A binder for this site on the protocatechuate 3,4-dioxygenase alpha chain from Gammaproteobacteria has to cover aromatic and aliphatic side chains that lie among charged and polar groups. Burying the former is generally favorable, while the latter need partners to replace the water they lose. All structures and binding changes here are computed from modelled interfaces, not measured.

Target sequence: MILRDALIESWQADAAGLYPSPNERRGKADPNVTGWARILADFDTGDWVLKTIKPGAVTLPQGGVMAPHIALWIVARGINIGLQTRIYFEDEAEANADCPVLARIEHKPRVQTLLAKKESAGQYRFNIVLQGDDETVFFDM

Starting minibinder, 67 residues: QDFIDEILEYGIAFFAPIAIHKLKRKYGRKFRPEFEELERIEDAREYTEFADELLEKILAEYLRERQ

Backbone model:
Amino acid sequence: MILRDALIESWQADAAGLYPSPNERRGKADPNVTGWARILADFDTGDWVLKTIKPGAVTLPQGGVMAPHIALWIVARGINIGLQTRIYFEDEAEANADCPVLARIEHKPRVQTLLAKKESAGQYRFNIVLQGDDETVFFDM
Amino acid sequence: QDFIDEILEYGIAFFAPIAIHKLKRKYGRKFRPEFEELERIEDAREYTEFADELLEKILAEYLRERQ
């Protein structure tokens, strides 16, 4: 399935794992990090680019630590409702193994669909796949 | 409802800009002007602040509904 006119919104913590939100109670996030972005994918190629910093792991109030991740919300022509997923990072294997959100994924091999592949220092690739054996994991709405 | 309980447990900051989209189905009519304004905001700081405020209003309404 080809995404037409895809809109992607992203949300992330700063490098220390603090959200740049007025409601962040755990500490004050880096004032140079905004955390939110809205991206239009290229209509012809479906390519999109997020220029940001790598988020830190996020400590949960009830205990546990979410591995470094970027939350995504995706809408496009041809999908009836928005899709929610997360970018995790393949080079954070130890943190990913302890992440309570990834632990909820019933089919463990599918965790790999959420791992951005490191191509070089500061550069990751993440593909959103809507159908097939490599379909990206989407979380319930 | 279960999602709103997660917001209350973990905090608005963890979810706010994304959570608003999940809540639009139930609260979009009641907060229609607010959701429409949010969609027009392009600045990241303004978006985040507006989304946090809207989420606070929705949470207050949720708690009032449970009386």

## Trial 1: A13N+Y47V

With A13N+Y47V, predicted binding moves downward. In the binder's first loop, N13 keeps alanine's contacts and adds a hydrogen bond to target E24. On helix 3, V47 still touches target W36 but lacks the hydroxyl that bonds to target E9. Either mutation could be responsible, and the starting design remains the current lead.

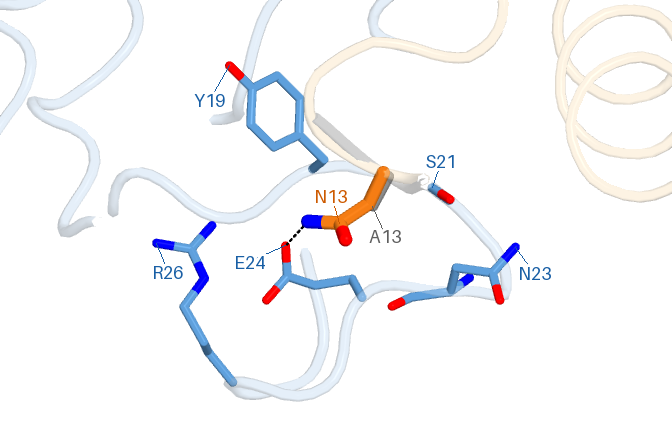
A13N beside target Y19, S21, N23, E24 and R26, with the old side chain gray, the new one orange and target residues blue. Dashes in these pictures mark polar contacts in a single prediction; the text follows the consensus of the predictions, so the two can differ.

## Trial 2: E6V+A13L+E42M

It would seem that E6V+A13L+E42M leaves predicted affinity far lower. The model cannot place this variant reliably, so its contacts are unknown. Valine cannot keep helix 1's salt bridge from E6 to target R104, and leucine may crowd target N23 and E24. The original loop residue E42 only grazes the target.

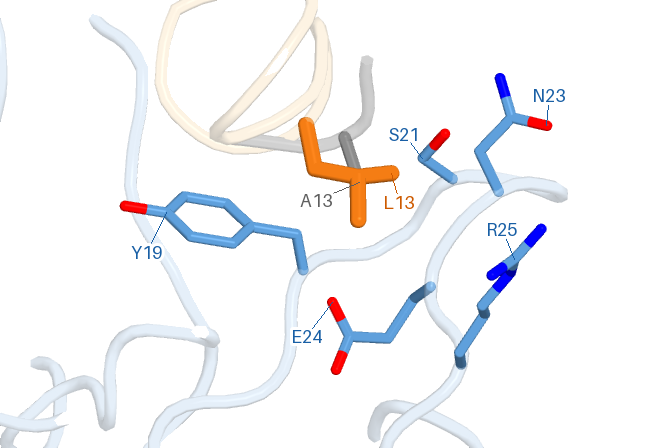
A13L with target Y19, S21, N23, E24 and R25.

## Trial 3: A13V+F14G

Carrying A13V+F14G, the binder is predicted to be weaker than the current lead. V13 adds contact with target Y19 and S21. G14 gains a backbone hydrogen bond to target W11 but gives up phenylalanine's packing against target Y19, R26, V58, L60 and M66, a loss that may outweigh the gains.

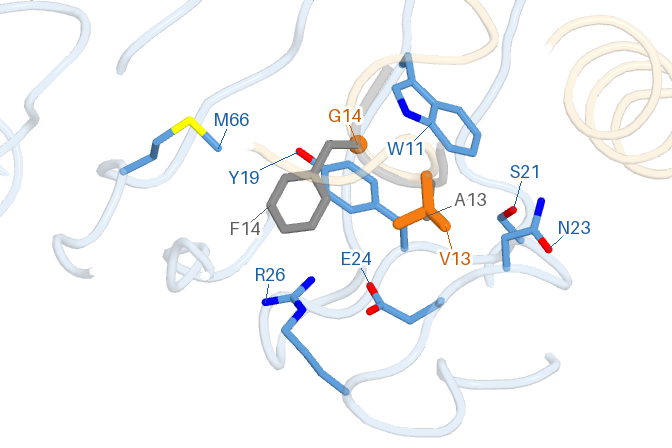
A13V+F14G among target W11, Y19, N23, R26 and M66.

## Trial 4: I12P

If I12P is introduced, binding is expected to stay about the same. Both side chains rest against target N23, suggesting that this loop position tolerates proline's restricted backbone. The mutation is not kept.

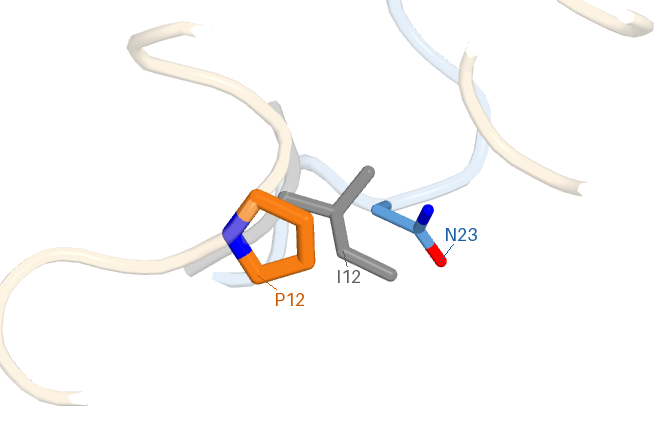
I12P next to target N23.

## Trial 5: F14P+K22V+D52S

All told, the F14P+K22V+D52S variant binds more strongly in the model and becomes the current lead. P14 covers less than phenylalanine, but retains target Y19 and M66 and adds a backbone hydrogen bond to target W11. On helix 2, V22 trades lysine's hydrogen bonds to target Q84 and D140 for nonpolar contact with target W73, still touching target M141. On helix 3, S52 preserves aspartate's bonds to target S21 and N23.

Helix 1 also engages further: binder E9 pairs with target R104, and binder Y10 reaches target P100 and V101. A stiffer loop or added hydrophobic packing could explain the gain, but no mutation is isolated.

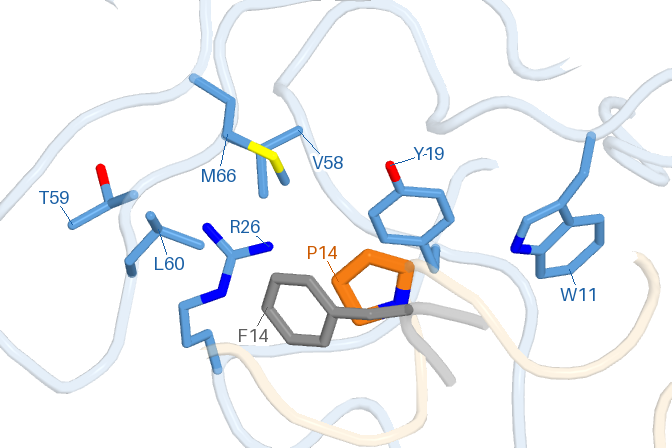
F14P among target W11, Y19, R26, V58, L60 and M66.

## Trial 6: Y47W

Y47W vs. the current lead: much weaker, as modelled. Either ring lies against target W36, but with tryptophan, binder I18, A44 and T48 lose contact with target E9, T34 and W36, respectively. The larger indole may keep helices 2 and 3 from seating closely.

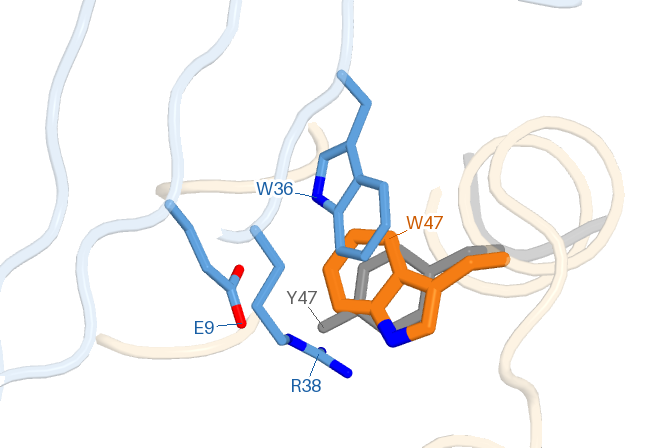
Y47W beside target E9, W36 and R38.

## Trial 7: E49A

E49A sends predicted binding upward and is carried forward. Alanine on helix 3 touches target P22 as glutamate does, perhaps at less cost than holding a charge beside a nonpolar ring. Binder Y47 gains packing and a hydrogen bond with target R38, and binder R45 bonds to the backbone of target V33, although binder P14 loses its bond to target W11.

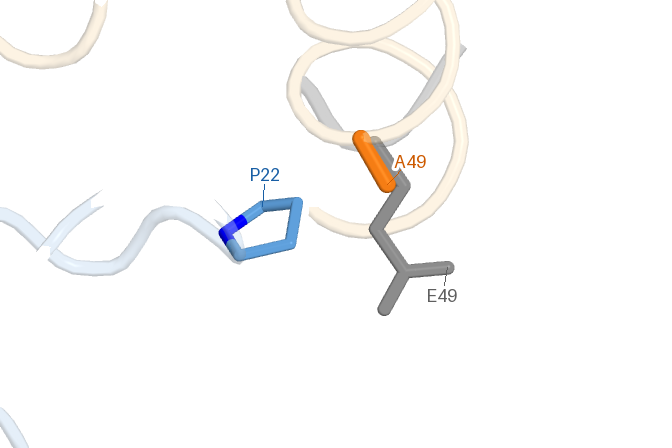
E49A next to target P22.

## Trial 8: I4L

I4L seems to leave computed affinity where it was. Neither side chain at this helix 1 position makes lasting contact with the target, and I4 stays.

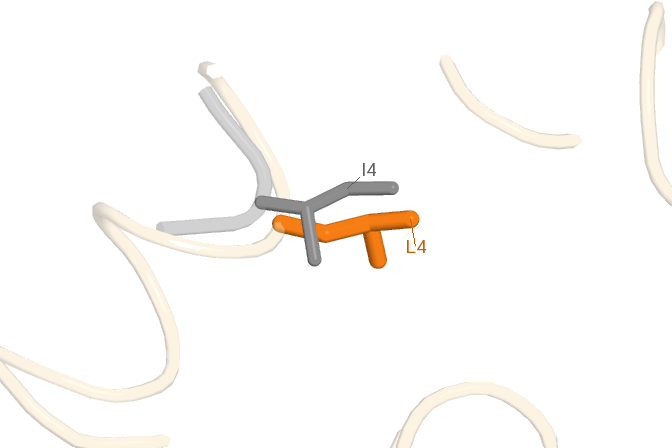
I4L, with no target residue near enough to draw.

## Trial 9: F3H

Carrying F3H, the design is expected to bind more weakly than the current lead. On helix 1, F3 lies against target Q84 and M141. Histidine hydrogen-bonds to the backbone of target D140 and M141 but loses the Q84 contact, and the new bonds may not repay the cost of desolvating a polar ring. Binder R45 and Y47 also release target V33 and R38.

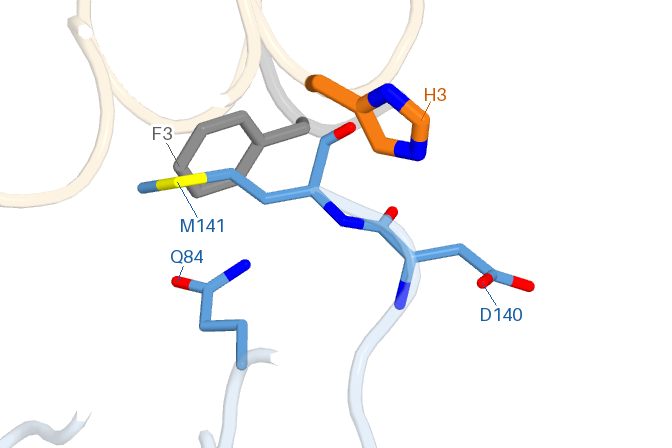
F3H beside target Q84, D140 and M141.

## Trial 10: A16L

If A16L is introduced, binding is predicted to weaken. Leucine on helix 2 presses against target W11, which alanine only brushes. Despite some new contacts elsewhere, binder F3 leaves target Q84, and binder E9 and Y10 lose their polar links to target R104. The extra bulk may displace helix 1.

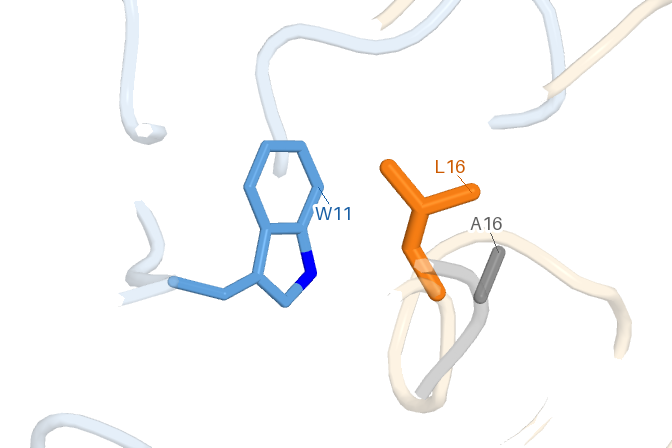
A16L next to target W11.

## Trial 11: F3V+I12T+P14V

Overall, the F3V+I12T+P14V variant binds more weakly in the model. T12 adds a hydrogen bond to target N23, and V14 keeps proline's packing partners while its backbone bonds to target W11. However, the shorter V3 no longer reaches target Q84, and binder Y47 parts from target R38. Lost packing or a looser loop could be responsible.

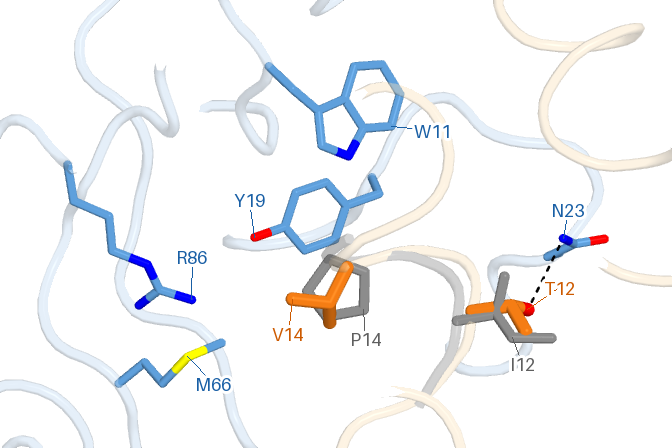
I12T+P14V among target W11, Y19, N23, M66 and R86.

## Trial 12: P14E+P17A

P14E+P17A vs. the current lead: far weaker predicted binding. E14 keeps the packing against target Y19 and M66, hydrogen-bonds to target W11, Y19 and H69, and forms a salt bridge with target R86. On helix 2, A17 still touches target W11 and W36. Binder F3 and Y47, though, lose target Q84 and R38. Partly burying a charge and removing two rigid prolines may cost more than the new bonds return.

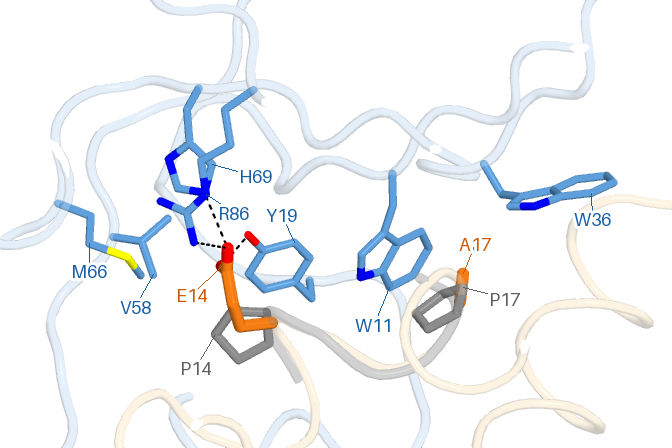
P14E+P17A among target W11, Y19, W36, M66, H69 and R86.

## Trial 13: H21F

For H21F, the predicted direction of binding is sharply downward. Both rings on helix 2 sit against target E9 and W73, but only histidine can hydrogen-bond to that glutamate. Phenylalanine probably leaves the carboxylate covered and short of a partner. Binder R45 and Y47 also lose their hold on target V33 and R38.

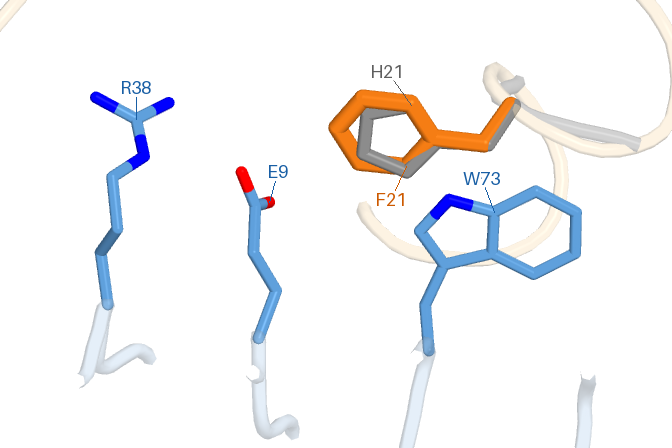
H21F beside target E9, R38 and W73.

## Trial 14: A13G

It would seem that A13G leaves modelled affinity lower. The backbone hydrogen bond to target W11 survives, but packing against target Y19, N23 and E24 disappears with the methyl group. Glycine likely leaves a gap and makes the loop more flexible.

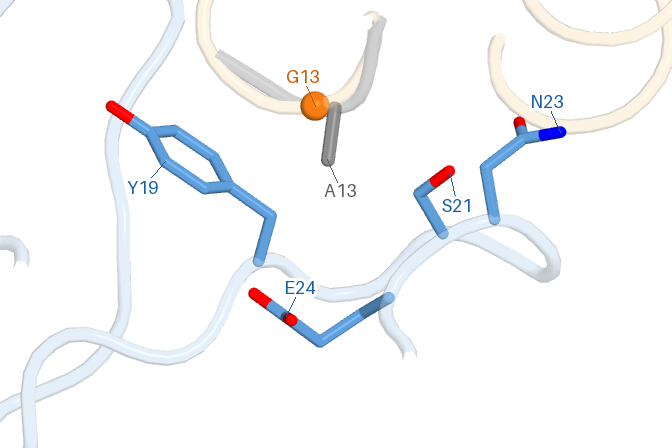
A13G with target Y19, S21, N23 and E24.

## Trial 15: P14E+F15W

Carrying P14E+F15W, the binder is predicted to be much weaker than the current lead. E14 forms the same polar network as in trial 12. In the same loop, W15 reaches target M141, whereas F15 only skims target W11 and R86. Helix 1 loses contacts with target Q84 and R104. Two large drops now cast suspicion on P14E, although neither isolates it.

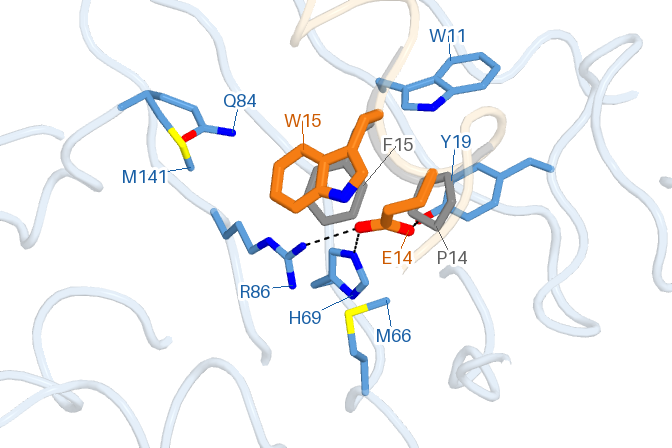
P14E+F15W among target W11, Y19, H69, Q84, R86 and M141.

## Trial 16: D2S+I12P

If D2S+I12P is introduced, binding is expected to improve, and this variant becomes the current lead. Position 2 on helix 1 has no persistent target contact before or after, P12 touches target N23 as isoleucine does, and binder S52 loses its hydrogen bond to that asparagine. These contacts do not explain the gain. I12P alone is neutral in trial 4, but on a different background, so D2S cannot simply take the credit.

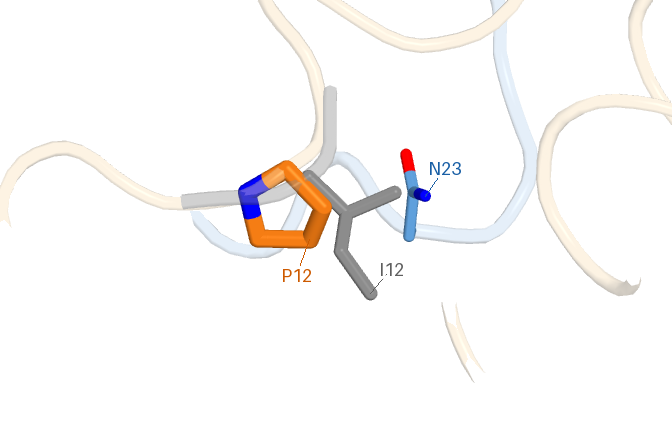
I12P beside target N23.

## Trial 17: Y10F

All told, the Y10F variant is predicted to bind about as well as the current lead, and it is not kept. The helix 1 ring still covers target L60, P100 and V101, and now also touches target M66. The hydroxyl appears dispensable.

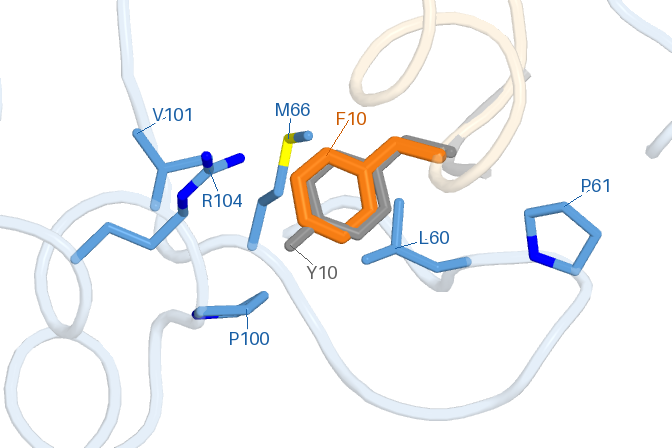
Y10F among target L60, M66, P100, V101 and R104.

## The final design and what the target favors

The best design comes from trial 16 and carries D2S+I12P+F14P+K22V+E49A+D52S. Its predicted binding is far stronger than that of the start, and its interface is modelled with confidence.

Final sequence: QSFIDEILEYGPAPFAPIAIHVLKRKYGRKFRPEFEELERIEDAREYTAFASELLEKILAEYLRERQ

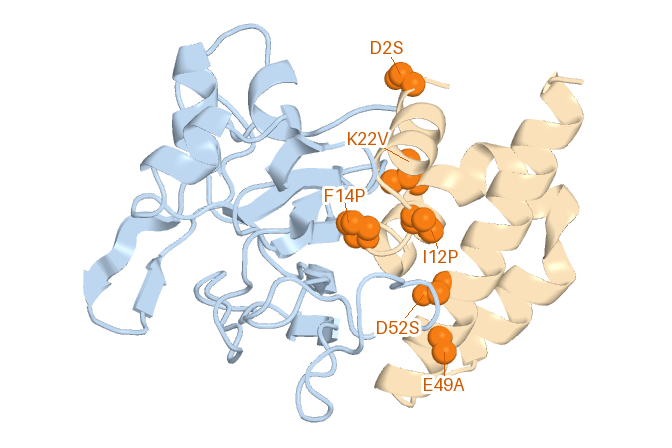
The final complex, with the target pale blue, the binder pale orange and side chains that differ from the start as orange spheres.

The predictions favor a compact, probably rigid binder loop against target Y19, N23 and M66, with alanine at 13 bonding through its backbone to target W11 and prolines on either side. On helix 2, they favor nonpolar P17, I18 and V22 over target W11, W36 and W73, a small residue at 16, and a hydrogen-bond donor, H21, for target E9. Support for the prolines and V22 comes from combined mutations, and that for I18 from contacts alone.

On helix 1, the favored arrangement has phenylalanine at 3 against target Q84 and M141, an aromatic ring at 10, and acidic E6 facing target R104. On helix 3, it has tyrosine at 47 against target W36 and R38, and small, uncharged residues at 49 and 52 beside target P22.

The predictions argue against extra bulk at 16 or 47, glycine at 13, a ring without a donor at 21 and, less certainly, glutamate at 14. They also caution against adding hydrogen bonds at the expense of existing contacts: several variants gain bonds locally, loosen helix 1 or binder Y47, and are predicted to bind more weakly.